# A minibinder against a Lichtheimia inner membrane translocase subunit

Target, a mitochondrial import inner membrane translocase subunit from Lichtheimia, possibly one domain of it: MADGEQGLPGGLGGVSTDPTTPKQTVDDYLKQYGGPNSALSKNCDPECSAAADEQKRQECYKTCIKAIAPLMDLPEPQF

Starting binder, 88 residues: SLSKKEKKKKILKILKKFPVDFDEKEFLRNSKDFSDKDLDLFLEGAEEMAKAAKGEYKKIMLRAAKRMKKKSGKKEVAELFLAAMAAA

This is the structural model for those sequences.
Amino acid sequence: MADGEQGLPGGLGGVSTDPTTPKQTVDDYLKQYGGPNSALSKNCDPECSAAADEQKRQECYKTCIKAIAPLMDLPEPQF
Amino acid sequence: SLSKKEKKKKILKILKKFPVDFDEKEFLRNSKDFSDKDLDLFLEGAEEMAKAAKGEYKKIMLRAAKRMKKKSGKKEVAELFLAAMAAA
Repeated sequence: MADGEQGLPGGLGGVSTDPTTPKQTVDDYLKQYGGPNSALSKNCDPECSAAADEQKRQECYKTCIKAIAPLMDLPEPQF
Repeated sequence: SLSKKEKKKKILKILKKFPVDFDEKEFLRNSKDFSDKDLDLFLEGAEEMAKAAKGEYKKIMLRAAKRMKKKSGKKEVAELFLAAMAAA
């Protein structure tokens, strides 16, 4: 592992691929069903975009999307 | 009983009391086909938000949207409510 190198995805274990089903990312879900005027983005962005780190941001969005998506008849996220 | 126009007027009056990012023109456009029942459910949710204590807005908003989804059956009612109340 190169010390201090950015962009090396395998620093902790390399690429892990799940061949059974592709998982959806939070960003993919938001790209498809979100948008600046969407109820999804309007409700989730103020709380989640200010998260302290990327892991907390991801968990925040996952929780928020799971709560709101059924109310809008959006597909259940496959995170 | 109140006309649809009067119900929309009451809803808008309540919504204007919340933070500025509410789009009145979009509300009127998207509520064009709402029934009297849909508007009653929306108004009920708006009144609950207006009475909510600080820190309770998200809980009350989601509860009201869930009730709208269940009783109206139209995703458009709950969806519009969630969008309108997002800044609360």

All structures and outcomes here were computed, and no affinity was measured.

## The site

The site was mostly helical, running from target A39, K42, N43 and E47 to the largely nonpolar stretch from A67 to M72 and the loop residue D73. On binder helix 4, K58 and K69 formed salt bridges with target E47 and D73, while M61 lay against N43 and K66 against L71. Binder K75, E79, L82 and A83 on helix 5, with A86 just beyond, spanned the target from D73 to K42.

Every change below was made in the binder. The starting design served as the first lead.

## Helices 4 and 5 across the site

Together, K8->R, E79->V and L82->K were predicted to make the binder less potent than the current lead. No reliable pose emerged. K8 had no steady target contact, but E79 had rested on target M72, and L82 had packed against L71 and made a backbone hydrogen bond to N43. A charge in that leucine's place may have been costly.

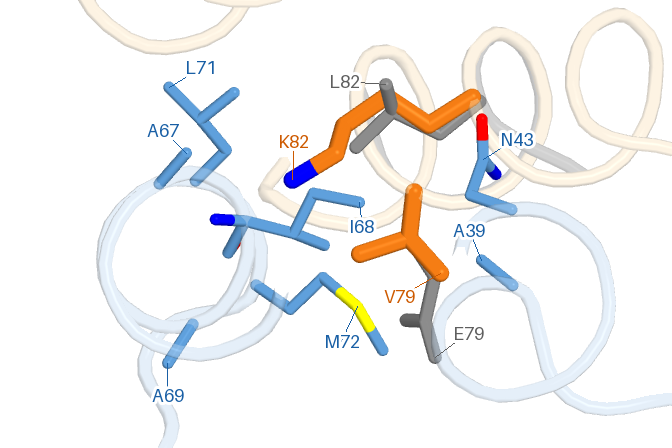
L82->K and E79->V overlaid on the earlier pose near target N43, L71 and M72, with old side chains gray, new ones orange and target residues blue. The close-ups each come from a single predicted structure, whose polar contacts are dashed; some don't hold up in repeat predictions, and the text doesn't count them.

In this binder, S72->P and A86->P reduced predicted binding. Binder S72, on helix 4, had no regular partner, whereas A86 had sat against target K42 and N43. The placement became uncertain, perhaps because proline, lacking an amide hydrogen, distorted the backbone.

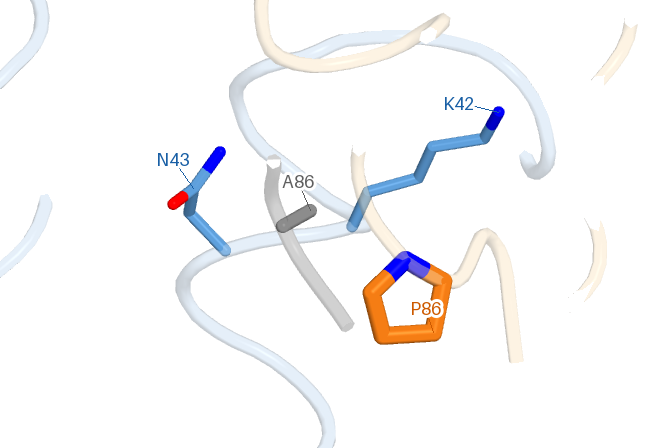
A86->P overlaid on the earlier pose beside target K42 and N43.

The variant with K69->E, E79->N and A83->V was computed to bind less strongly than the current lead. Its pose was unresolved. Glutamate at 69 would be expected to repel target D73, the lysine's former partner, though the contacts of E79 with target M72 and A83 with target A39 were also at stake.

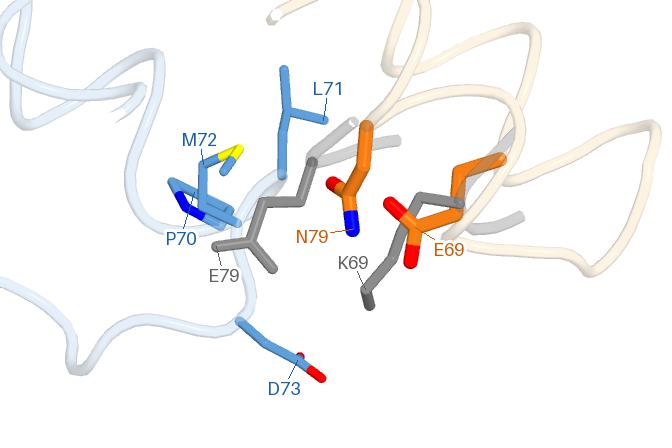
K69->E and E79->N with target P70, L71, M72 and D73.

With G45->V and K58->T, modelled engagement was impaired. No dependable complex was obtained. Threonine could not reproduce the salt bridge from K58 to target E47, and valine at 45, away from the contacts, may have crowded helix 3.

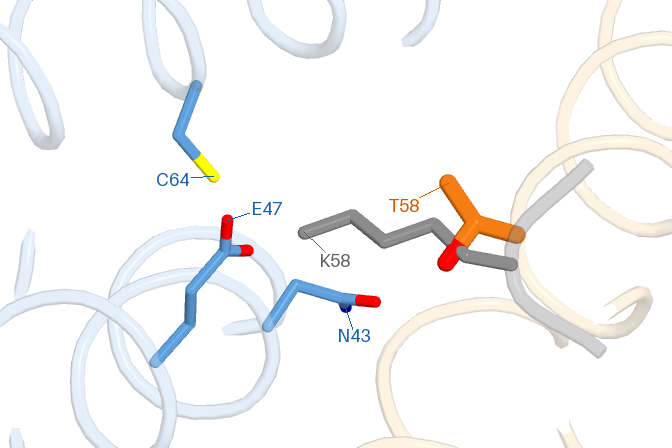
K58->T overlaid on the earlier pose near target N43, E47 and C64.

## The surface around target L71

The changes F18->M, A53->E and K66->R raised predicted potency, and this variant became the current lead. Loop positions 18 and 53 made no steady contact before or after. R66 lay on target L71 as the lysine had, and binder K58 gained a hydrogen bond to the backbone of target N43. That bond may have helped, but no single change could be credited.

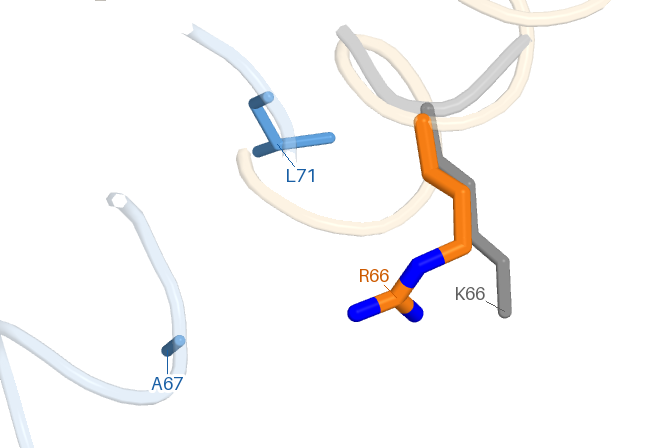
K66->R with target A67 and L71.

Combining L62->F, A83->K and A86->G sharply reduced predicted binding. The model could not place the binder with confidence. L62, on helix 4, had only grazed target A67, I68 and L71. Phenylalanine added bulk there, lysine at 83 put positive charge near target K42, and glycine removed the methyl group that had met K42 and N43.

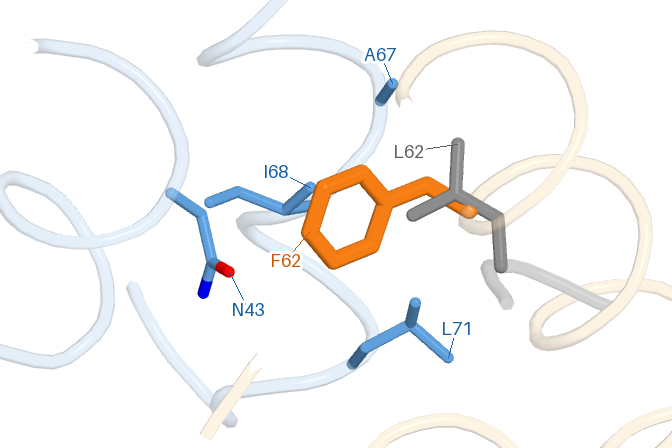
L62->F with target N43, A67, I68 and L71.

A variant carrying L62->D, K69->R and A86->S was expected to bind far less strongly than the current lead. It had no trustworthy pose. Arginine kept the charge with which K69, lying over target L71, had paired with D73, and serine stayed small. Aspartate beside nonpolar target A67, I68 and L71 therefore seemed the likeliest liability.

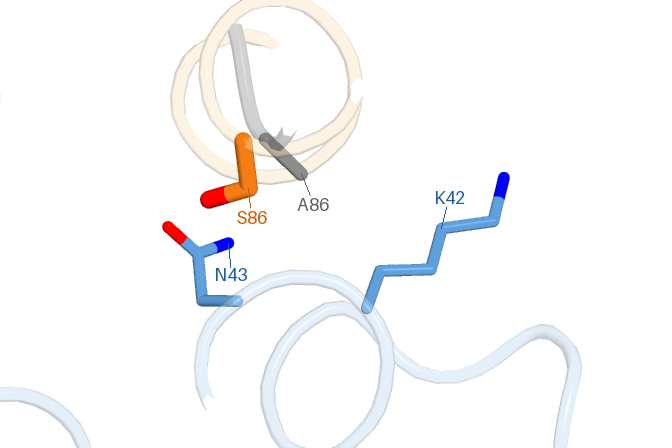
A86->S overlaid on the earlier pose beside target K42 and N43.

When the binder took on K69->N and L82->Q, its computed engagement was severely impaired. Its position was again uncertain. Asparagine lacked the charge for the salt bridge to target D73, and glutamine offered target L71 a polar amide in place of leucine.

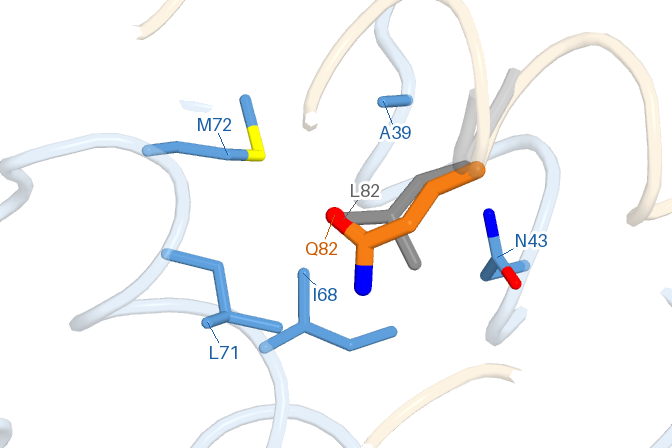
L82->Q overlaid on the earlier pose near target A39, N43, I68 and L71.

## Target D73 and the K42–N43 patch

The pair M68->I and K75->H made the binder far more potent in the prediction, and both were carried forward. H75 kept the lysine's packing on target M72 and D73 and added a hydrogen bond to D73, which its compact ring may have been well placed to donate. Binder D21 and A83 gained backbone hydrogen bonds to target K42, and K69 bonded to the backbone of target P70, while the K58 bond to N43 disappeared. Position 68 had no steady contact either way, although isoleucine could have adjusted helix 4.

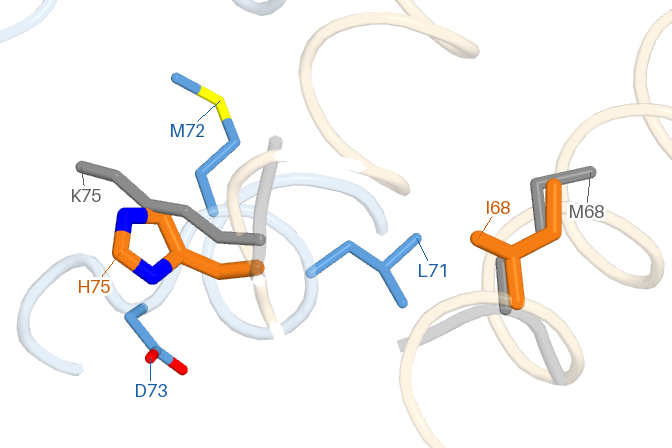
K75->H and M68->I with target L71, M72 and D73.

Introducing L62->Y and A83->L greatly reduced modelled binding. Y62 packed on target A67 and I68, which leucine had only brushed. L83 pressed on target A39 and K42, but the backbone hydrogen bonds to K42 from binder positions 83 and 21 were lost, while K58 regained its bond to N43. The larger side chains may have forced a poorer fit despite their extra packing.

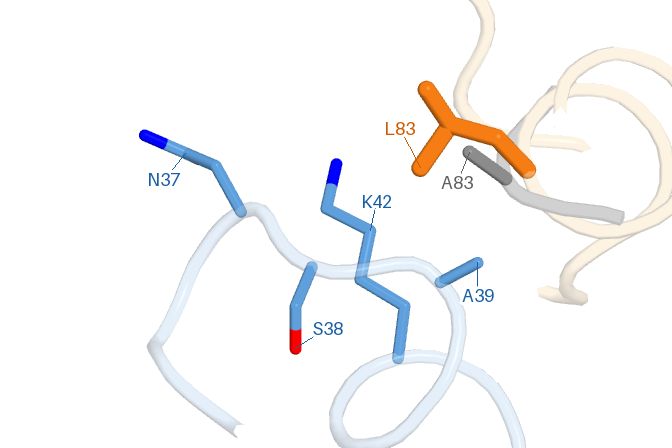
A83->L with target N37, S38, A39 and K42.

The variant with F22->P, M61->K and V77->A was predicted to bind more strongly, and it replaced the current lead. Where methionine had only packed on target N43, K61 hydrogen-bonded to it, a plausible match for a polar amide. Positions 22 and 77 stayed clear of steady contact but may have contributed indirectly. K69 now packed on target P70. The backbone bonds from binder D21 and A83 to target K42 were lost, so they were apparently dispensable.

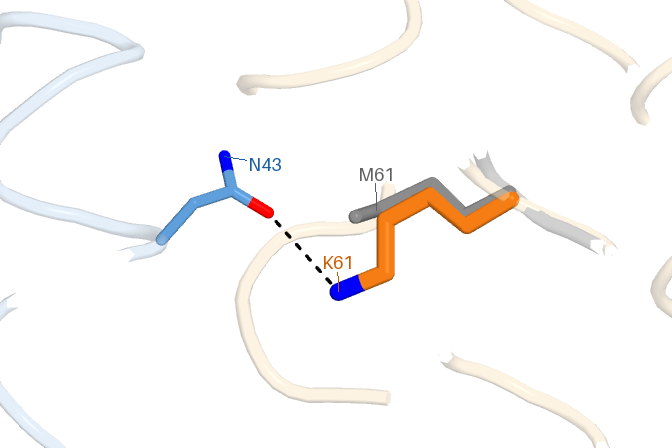
M61->K with target N43.

## Binder position 69 and the face of helix 5

With K69->R and E79->A, predicted engagement was badly impaired. R69 retained the contact with target L71 and the salt bridge to D73, but no longer packed on P70. A79 only skimmed target A39, L71 and M72, whereas glutamate had rested on M72. The thinner packing suggested that keeping the salt bridge was not enough.

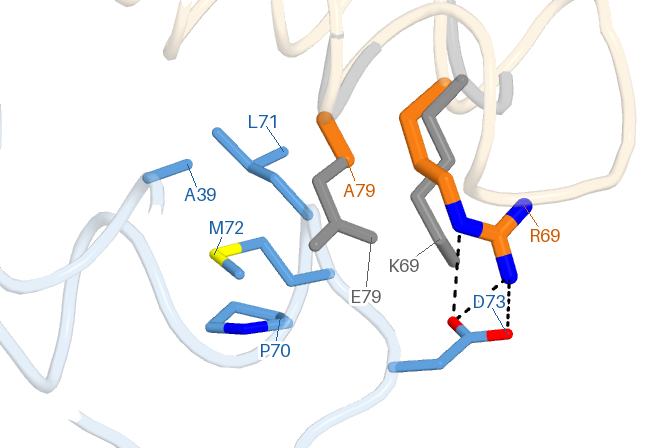
K69->R and E79->A with target A39, P70, L71, M72 and D73.

The changes K69->L, H75->F and L82->Y left the binder far less potent in the model. No credible pose was found. Neither leucine nor phenylalanine could supply the former polar bonds to target D73, and tyrosine may have been too large for the space beside target L71.

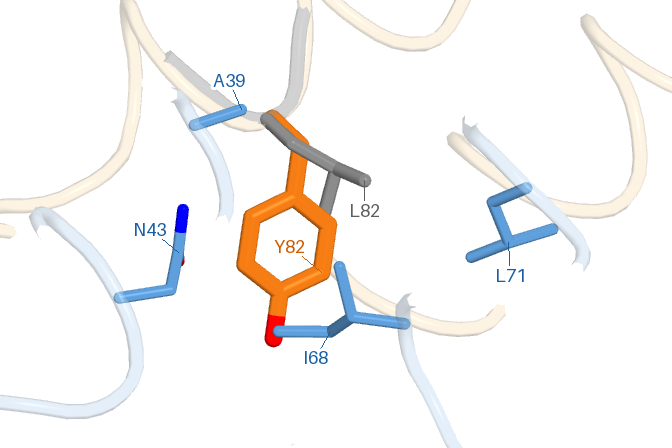
L82->Y overlaid on the earlier pose near target A39, N43, I68 and L71.

In this binder, H75->M and L82->Q markedly reduced computed binding. The arrangement of the complex was unclear. Methionine could not replace the histidine's hydrogen bond to target D73, and glutamine again brought polarity to the contact with target L71.

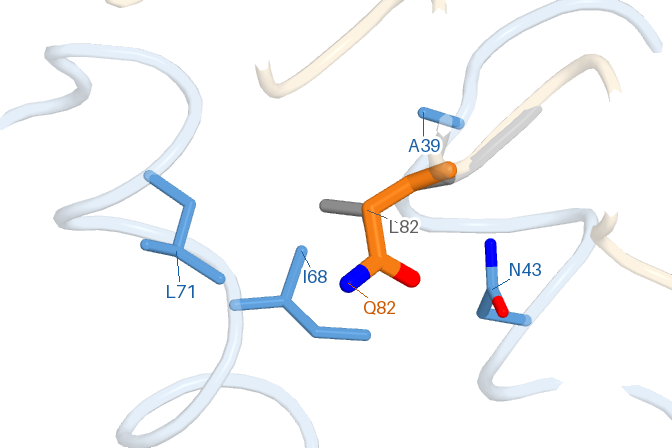
L82->Q overlaid on the earlier pose beside target A39, N43, I68 and L71.

The K69->L, A83->V and A86->T variant was predicted to bind much less strongly than the current lead. L69 kept target L71 but lost P70 and the D73 salt bridge, and H75 traded its bond to D73 for one to the P70 backbone. V83 reached target K42 as well as A39, while T86 kept K42 and lost N43. New contacts, from binder L82 to target A39 and a salt bridge from binder D23 to target K42, apparently did not make up for releasing D73.

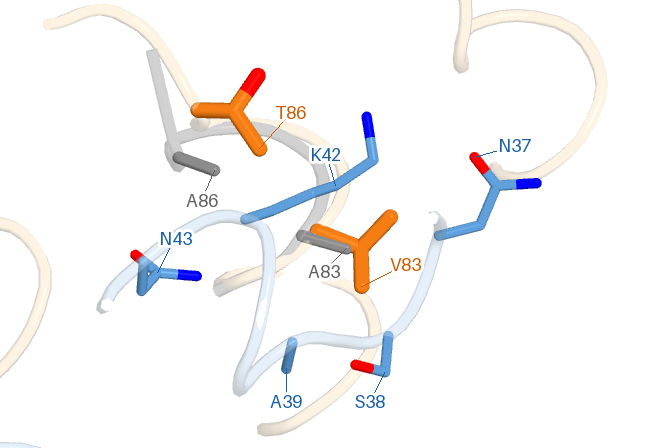
A83->V and A86->T with target N37, S38, A39, K42 and N43.

Once the binder took on R66->K, K74->I and L82->K, its expected engagement was heavily impaired. It could not be placed reliably. Loop residue K74 had no steady contact, and lysine at 66 had packed on target L71 in the starting design, so suspicion fell mainly on the charge replacing L82 against L71.

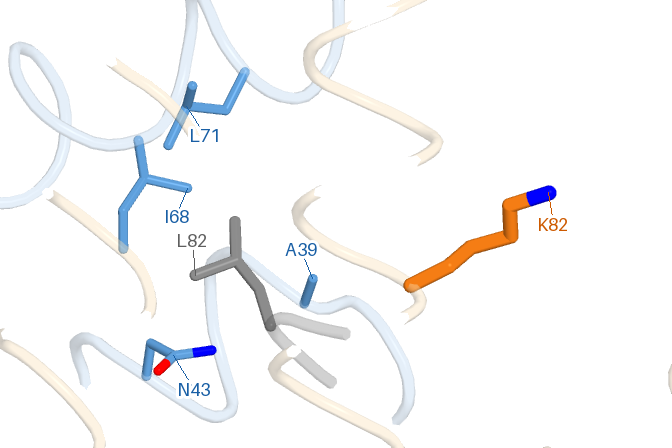
L82->K overlaid on the earlier pose near target A39, N43, I68 and L71.

## What this target wants

The best design carried F18->M, F22->P, A53->E, M61->K, K66->R, M68->I, K75->H and V77->A. Its predicted binding was far better than that of the start, and its modelled interface was confident.

Final binder: SLSKKEKKKKILKILKKMPVDPDEKEFLRNSKDFSDKDLDLFLEGAEEMAKAEKGEYKKIKLRAARRIKKKSGKHEAAELFLAAMAAA

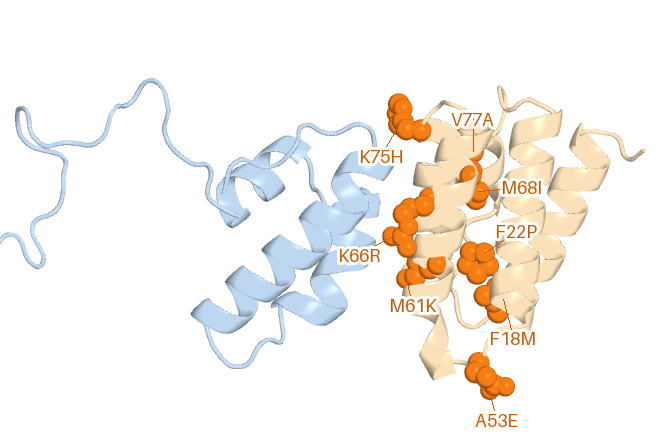
The whole final complex, with the target pale blue, the binder pale orange and side chains that differ from the start as orange spheres.

Because changes always came in groups, each preference was an inference. The predictions favored polar partners at both ends of the site: binder K58 for target E47, K61 for N43, and K69 with H75 for D73. Between them, they favored leucine at binder 82 and the long side chains of R66 and K69 against target L71, with E79 covering M72. Small alanines at binder 83 and 86 suited target A39, K42 and N43.

The predictions argued against variants that removed the polar bonds to target D73, shortened binder K58 or E79, or put a charged, polar or aromatic residue at 82. They also disfavored those with an aromatic or acidic residue at 62, a larger one at 83, or any tested replacement at 69 or 86, even arginine for K69.